Student: What is the starting design, and how does it sit?

Tutor: It is a 65-residue minibinder against a putative bacterial metallophosphoesterase of the calcineurin superfamily.

Target sequence: MKIIVFSNTTGGIKELVEQNELLAVKPDLILLLGDIHKRALYSIEHFFKDIPIYGVLGENDSKDAFHDTNIKSLHRNVVNVKGYIIAGFSGVPIYTDNNKVANQFTEQELSTFLDKIGPVDIFVAHANPRWAKPEDELDLYRGFEEYSNYLLRDRPKLFLHGHTGSPLVYNIHDDTTVITVNEYQVLTID

Starting binder: SNEPLPPSIRLEPQRPPTPAEIARVLRAYAKRIRILRERGAPGDEALAESVARHMMAYIRENVLR

Backbone model:
């Protein structure tokens, strides 16, 4: 299965698609990791007609960002796409008692979902896993500890996240590949 | 890391960001810092400082190499 992943898209979608020849990829699936402007969502739908599009939201997105689109939310959801079990969870840890930032969740809200679903083929996240104790609870990029617990315990084949900006690829226990996506990534999973 | 990917997972190589892409990312970081500092709610300065640290890491990795 060939996938284009979009996350934190800062430029115009037309430019991104043309400069990187993304139409020639002919993907089976598009995954969205959040912090993608509404206009960019419409452009992705335009360029990739008849391709299934699933996604999660970031802290900069309205809760209804997928309303009036054909994009399906993976937030607290599990789907089967072409025989692949795919799950997702939107947003970021609660950074402060500031209620003006959308898509913030507790570690318990996340762990309740993760414990229910167990292992999947692809997990689609906005926020990063946390591997070390944060020095500051007000670190916007501290990530979820429960993602790290889930990765070590349940070992999904693929874990995709955005939020932190710098692309990164690593393996856990030879079972799980973690990929940080910024702007786009083209991948194949068999 | 240089660990091989599982044979079931293949990535297309990412190209280095263009100067225009770098500029857009830096403007996005700066805008978020400005919004947090202008709002000035409790905790917003610490959040702005965390964004500034990530912006500096991005500069180090993509501009200064």
């Amino acid at each position: 299965m060939k996938i284009i992943v979009f996350s934190n898209t800062t430029g115009g979608i037309k430019e991104l698609v043309e400069q990187n020849e993304l139409l020639a990829v002919k993907p089976d699936l598009i995954l969205l990791l959040g912090d993608i402007h509404k206009r960019a969502l419409y452009s992705i739908e335009h360029f990739f007609k008849d391709i299934p599009i699933y996604g999660v939201l970031g802290e900069n997105d309205s809760k209804d960002a997928f309303h009036d689109t054909n994009i399906k939310s993976l937030h607290r959801n599990v789907v089967n796409v072409k025989g692949y079990i795919i799950a997702g969870f939107s947003g970021v840890p609660i950074y402060t008692d500031n209620n003006k930032v959308a898509n913030q969740f507790t570690e318990q809200e996340l762990s309740t979902f993760l414990d229910k679903i167990g292992p999947v083929d692809i997990f689609v996240a906005h926020a990063n896993p946390r591997w070390a104790k944060p020095e500051d609870e007000l670190d916007l990029y501290r990530g979820f500890e429960e993602y790290s617990n889930y990765l070590l315990r349940d070992r999904p084949k693929l874990f995709l996240h955005g939020h932190t900006g710098s692309p990164l690829v690593y393996n856990i226990h030879d079972d799980t590949t973690v990929i940080t996506v910024n702007e786009y990534q083209v991948l194949t999973i068999d | 890391s240089n660990e091989p990917l599982p044979p079931s997972i293949r990535l297309e190589p990412q190209r280095p960001p263009t100067p225009a892409e770098i500029a857009r990312v830096l403007r996005a970081y700066a805008k978020r810092i400005r919004i947090l500092r202008e709002r000035g709610a409790p905790g917003d300065e610490a959040l702005a400082e965390s964004v500034a640290r990530h912006m500096m890491a991005y500069i180090r990795e993509n501009v200064l190499r």

Nothing here is measured: structures and effects on binding are all computed. The binder's S8, R10 and E12 form backbone hydrogen bonds with target D190, T188 and V186, while its L11 nestles among target V169, I179, Q185 and L187. Two helices follow, with binder R32 forming a salt bridge to target E59, and binder A46, L47, S50 and H54 lying along the target's 138–141 stretch.

Student: Taking this as the parent, what does E3→R + I9→P do?

Tutor: Predicted affinity is lower. E3 only grazes target N171, and I9 brushes target L158 and its neighbors. The candidate cannot be placed reliably, but proline lacks a backbone NH and may distort the binder's strand.

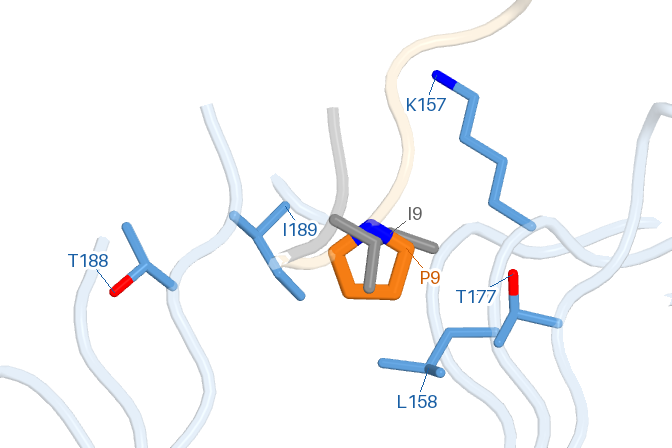
I9→P near target L158, T177 and T188, with the old side chain gray, the new one orange and target residues blue. Only one of the repeated predictions is pictured each time, with dashes for its possible hydrogen bonds; the text follows the consensus of the predictions, so the two can differ.

Student: And E21→S + V25→I?

Tutor: Predicted affinity is about the same, so the parent stays. Serine removes a like charge near target E183, and position 25 trades a faint touch on target T10 for one on N182.

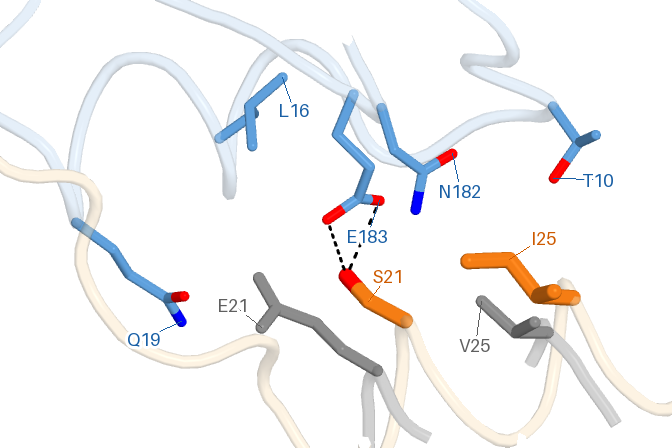
E21→S and V25→I with target T10, N182 and E183.

Student: What about A46→E + S50→Y?

Tutor: The pair is predicted to impair binding. In the parent, A46 rests on target L138, and S50 lies against target D139 and hydrogen-bonds to the L140 backbone. Larger residues may crowd this spot, though the candidate's placement is uncertain.

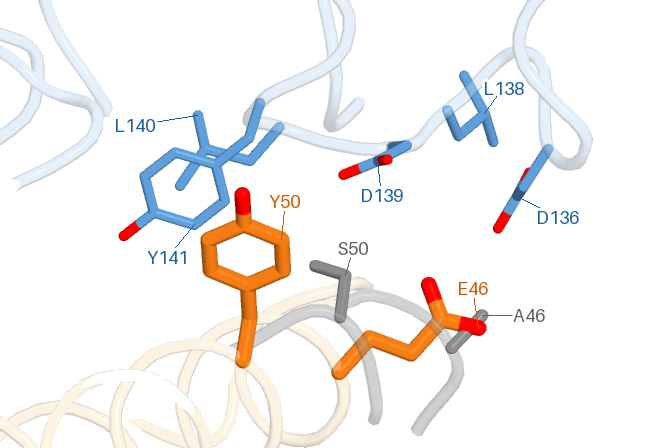
A46→E and S50→Y beside target L138, D139 and L140.

Student: How does S8→L + S50→H fare?

Tutor: It is predicted to be harmful, with no dependable binding arrangement. S8 bonds to target D190 through its backbone, which leucine could also do, so I suspect the added bulk at 50.

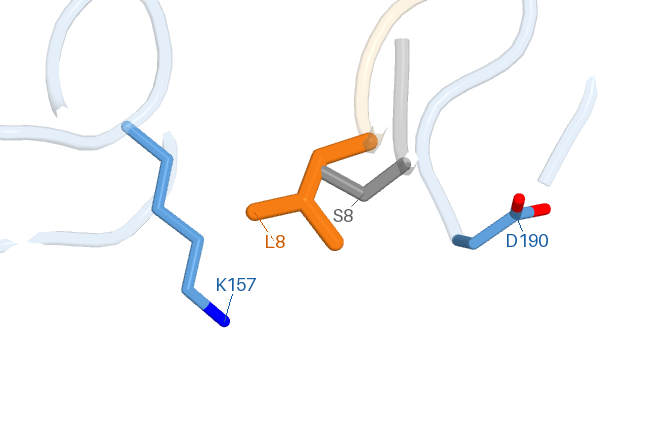
S8→L near target K157 and D190.

Student: What happens with P4→G + I35→N?

Tutor: Predicted affinity is higher, and this becomes the parent. Glycine keeps proline's backbone hydrogen bond to target N171, and neither residue at 35 steadily touches the target. The contacts don't explain the gain.

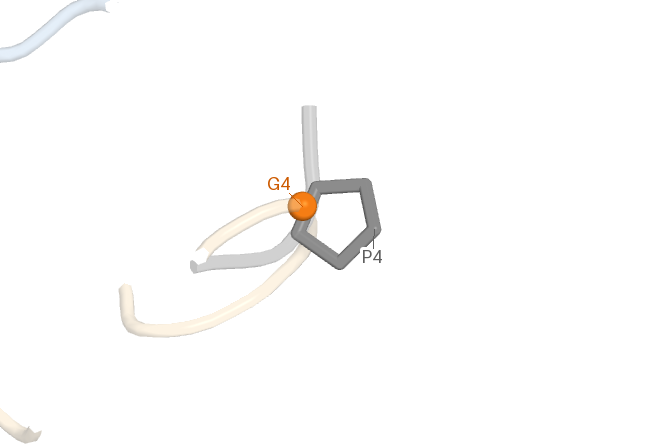
P4→G, with no target residue close enough to draw.

Student: And Y29→Q + H54→F?

Tutor: Together they are predicted to impair binding. Y29 skims target Y141, T164 and G165, and H54 leans on Y141; neither replacement holds a steady contact. Binder R24, R32 and A46 also lose packing, suggesting looser helices on the target.

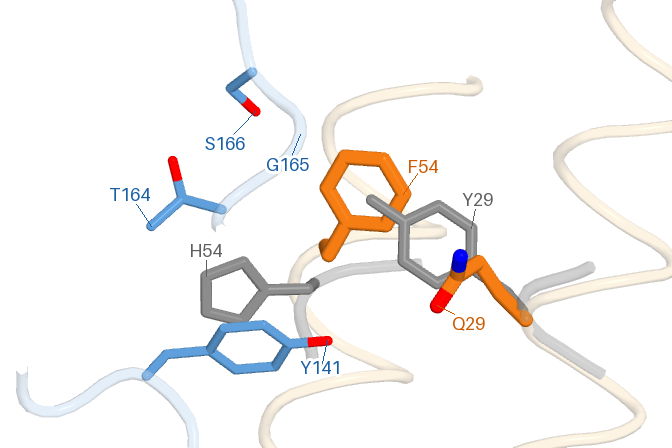
Y29→Q and H54→F near target Y141, T164 and G165.

Student: What comes of I9→T + L11→S?

Tutor: Predicted affinity is far lower. Both strand positions become more polar, and serine is probably too small to replace L11 against hydrophobic target V169, I179 and L187. That is inference, since the new placement is unreliable.

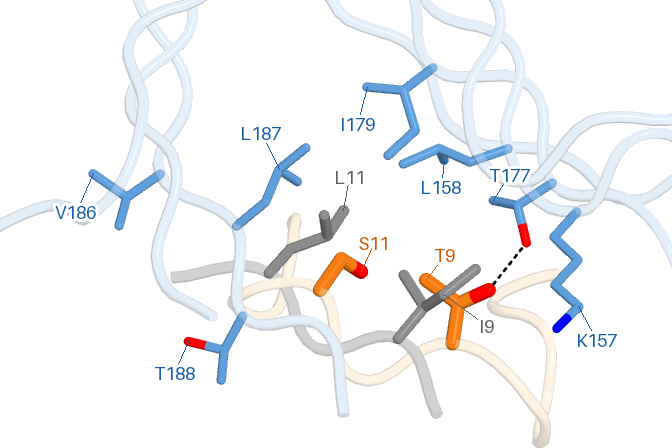
I9→T and L11→S with target L158, I179 and L187.

Student: How about R15→T + H54→Y?

Tutor: They are predicted to be harmful. R15 hydrogen-bonds to the target Q19 backbone and rests on N20, whereas threonine hardly reaches the surface. Tyrosine keeps target Y141 and adds T164, but binder R32, A46 and S50 lose contacts with target L138 or L140.

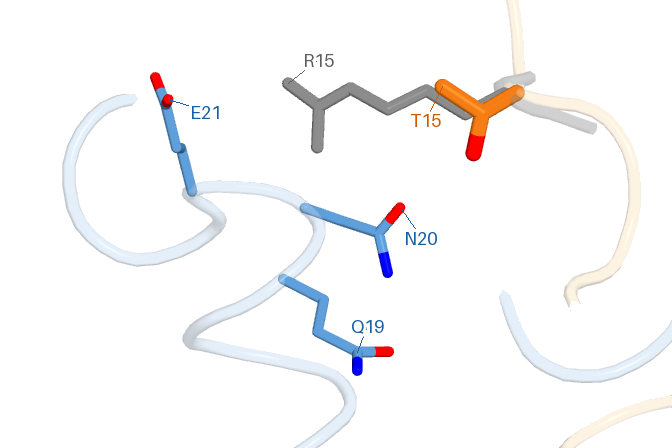
R15→T beside target Q19, N20 and E21.

Student: And L11→P + D44→P?

Tutor: Predicted affinity falls, and the candidate's position is unresolved. Proline may disrupt both the strand and L11's hydrophobic contacts. D44 has no steady target partner, but proline there could disturb the second helix.

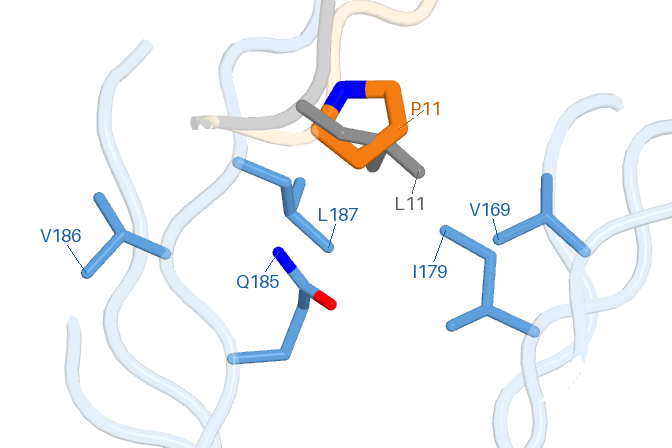
L11→P among target V169, I179 and L187.

Student: What does R10→H + S50→R do?

Tutor: It is predicted to impair binding greatly. Histidine is a poor substitute in R10's salt bridge with target D190, and position 50 again grows larger. With no trustworthy arrangement to inspect, either could be responsible.

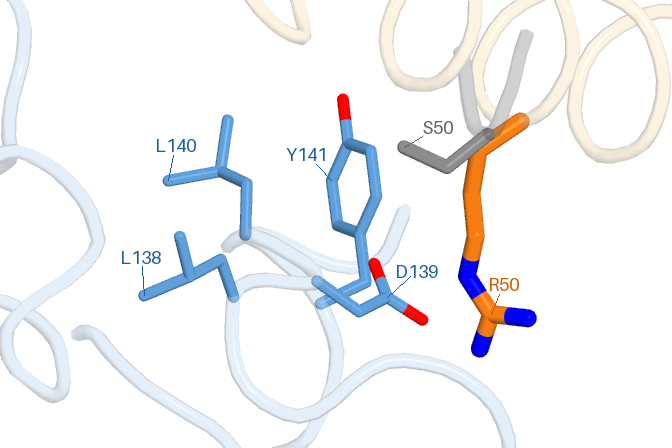
S50→R near target L138, D139, L140 and Y141.

Student: What about R10→T + D44→H?

Tutor: Predicted affinity is lower. Threonine keeps the backbone bond to target T188 but loses the D190 salt bridge, a plausible cost. Position 44 stays out of steady contact. Binder A46 also leaves target L138, and binder S50 switches its hydrogen bond from target L140 to D139.

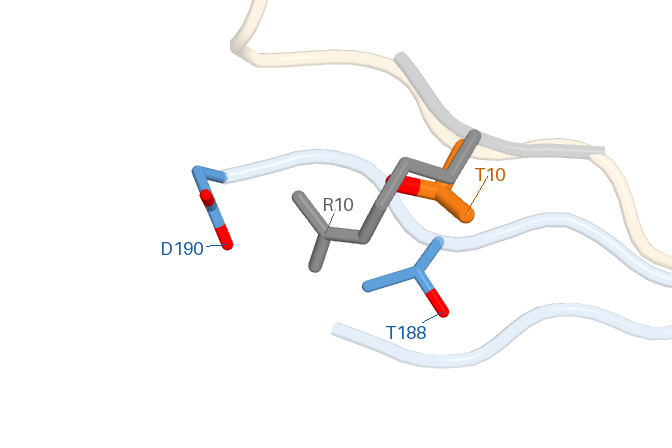
R10→T beside target T188 and D190.

Student: And S8→E + P42→E?

Tutor: These are predicted to improve binding greatly, giving a new parent. E8 keeps the backbone bond to target D190 and also lies against it, while position 42 loses a faint touch on target T96. Binder E38 gains a salt bridge to target K100, and binder R39 meets target D97 and N98, though binder R32 leaves target L140. The helix may settle differently, but neither change can be credited alone.

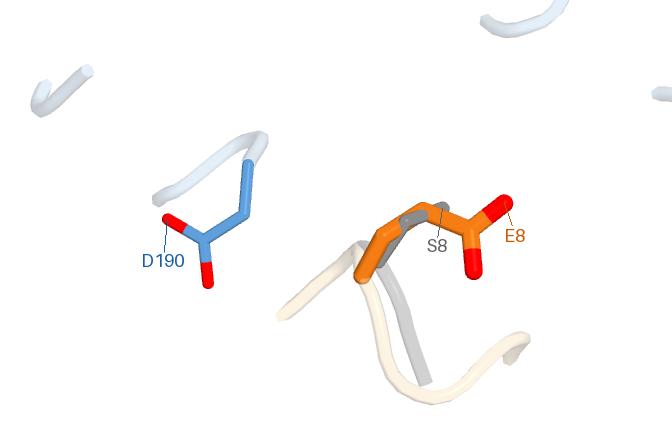
S8→E next to target D190.

Student: What follows from E8→S + R32→L?

Tutor: Predicted affinity is far higher, and this becomes the parent. The binder shifts: position 32 gives up its salt bridge with target E59, and the leucine settles against target W131 and Y170. Covering those aromatic rings plausibly drives the gain, as the restored S8 keeps the same backbone bond. Binder L5 and I9 gain target V169 and L158, and binder E12 pairs with target K2. In exchange, binder L11 loses target I179 and L187, and binder Q14 its hydrogen bond to target Q185.

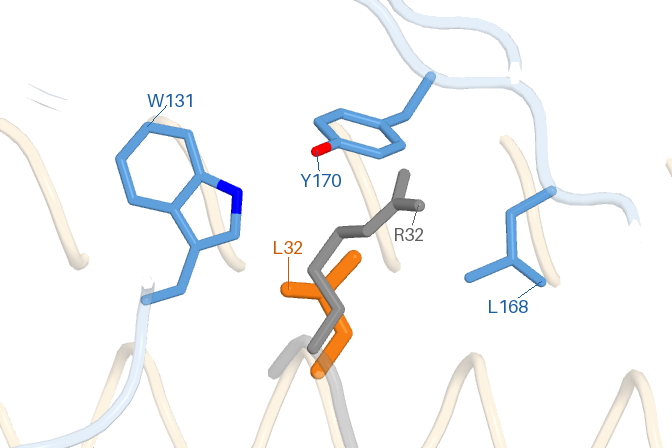
R32→L with target W131, L168 and Y170, the old binder overlaid on the new pose.

Student: How does R15→V + H54→R compare?

Tutor: They are predicted to be harmless, without a gain, so the parent stays. Position 15 only skims target N20 either way. H54 now lies on target V169 and Y170; arginine keeps both and moves its hydrogen bond from the target's N171 backbone to V169's.

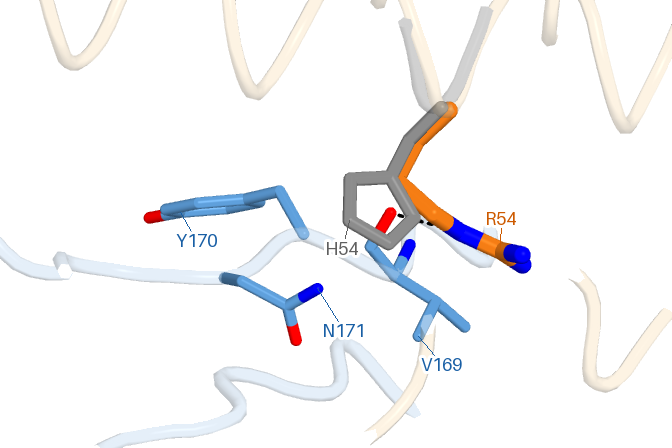
H54→R with target V169, Y170 and N171.

Student: And S8→H + R15→S?

Tutor: Predicted affinity is essentially unchanged. Histidine preserves the backbone bond to target D190, and serine, like arginine, just brushes target N20.

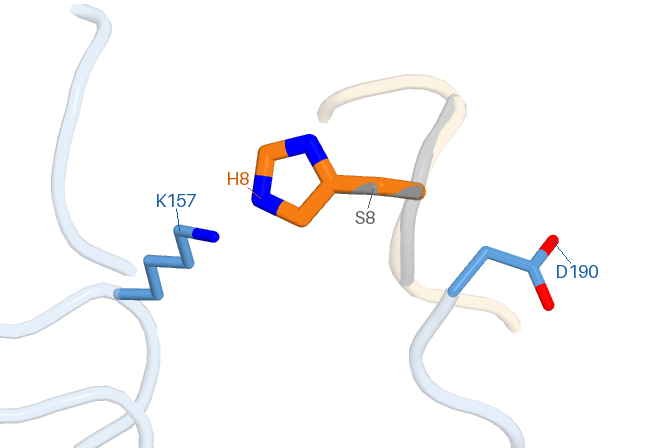
S8→H near target K157 and D190.

Student: What about S8→Y + V25→I?

Tutor: The pair is predicted to be neutral. Tyrosine keeps the D190 bond, leans on target K157 and hydrogen-bonds to the target D175 backbone. Isoleucine covers target P167 as valine does, and binder I9 gains target T177. The extra contacts bring no clear benefit.

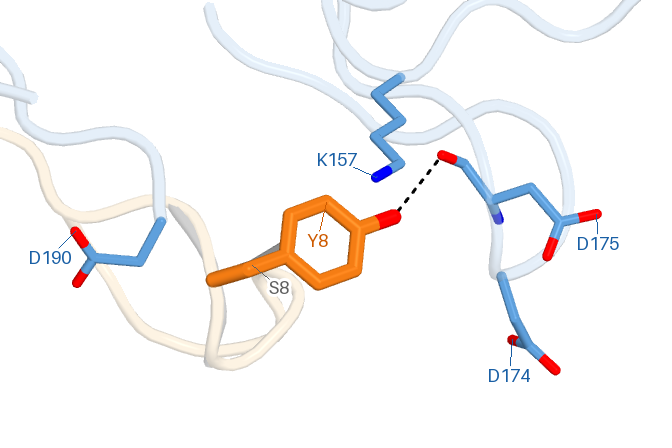
S8→Y with target K157, D175 and D190.

Student: And E12→Q + E38→M?

Tutor: Predicted affinity holds level. Glutamine loses the salt bridge to target K2 but keeps the backbone bonds to target Q185 and V186. Position 38 goes from grazing target K133 to a backbone hydrogen bond with it. Either both effects are small or they cancel.

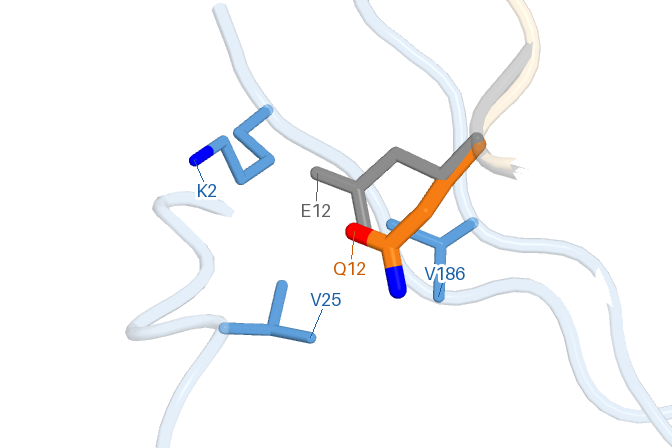
E12→Q near target K2, V25 and V186.

Student: Which design is best overall?

Tutor: The current parent, carrying P4→G + R32→L + I35→N + P42→E. Its predicted affinity is far higher than the starting design's, and its interface is modelled with confidence.

Final binder: SNEGLPPSIRLEPQRPPTPAEIARVLRAYAKLIRNLRERGAEGDEALAESVARHMMAYIRENVLR

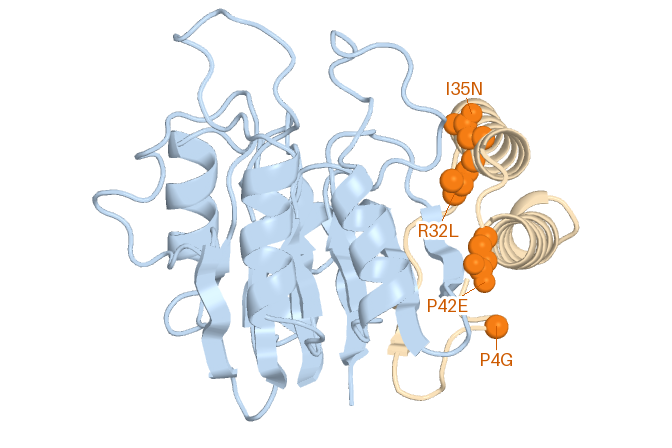
The final complex, with the target pale blue, the binder pale orange and side chains that differ from the start as orange spheres.

Student: So what does this target want from a binder?

Tutor: The predictions favor two anchors. One is an extended segment, binder positions 8 to 12, whose backbone pairs with target V186, T188 and D190. It appears to want arginine at 10 for the D190 salt bridge, and hydrophobic residues at 9 and 11, facing target L158 and V169.

The other is a largely hydrophobic helical face. Binder L32, L36, L47 and V51 cover target W131, Y170 and I172, while binder V25, A28 and Y29 cover target P167 and L168. At its edge, a small S50 and a histidine or arginine at 54 hydrogen-bond to the target's backbone. Positions 8 and 15 look tolerant in this arrangement.

The predictions argue against proline or small polar residues in the strand, losing R10, bulk at 50, and phenylalanine or tyrosine at 54. Those warnings all come from paired changes before the binder shifts, so they are tentative, especially at 50 and 54, which now face different target residues.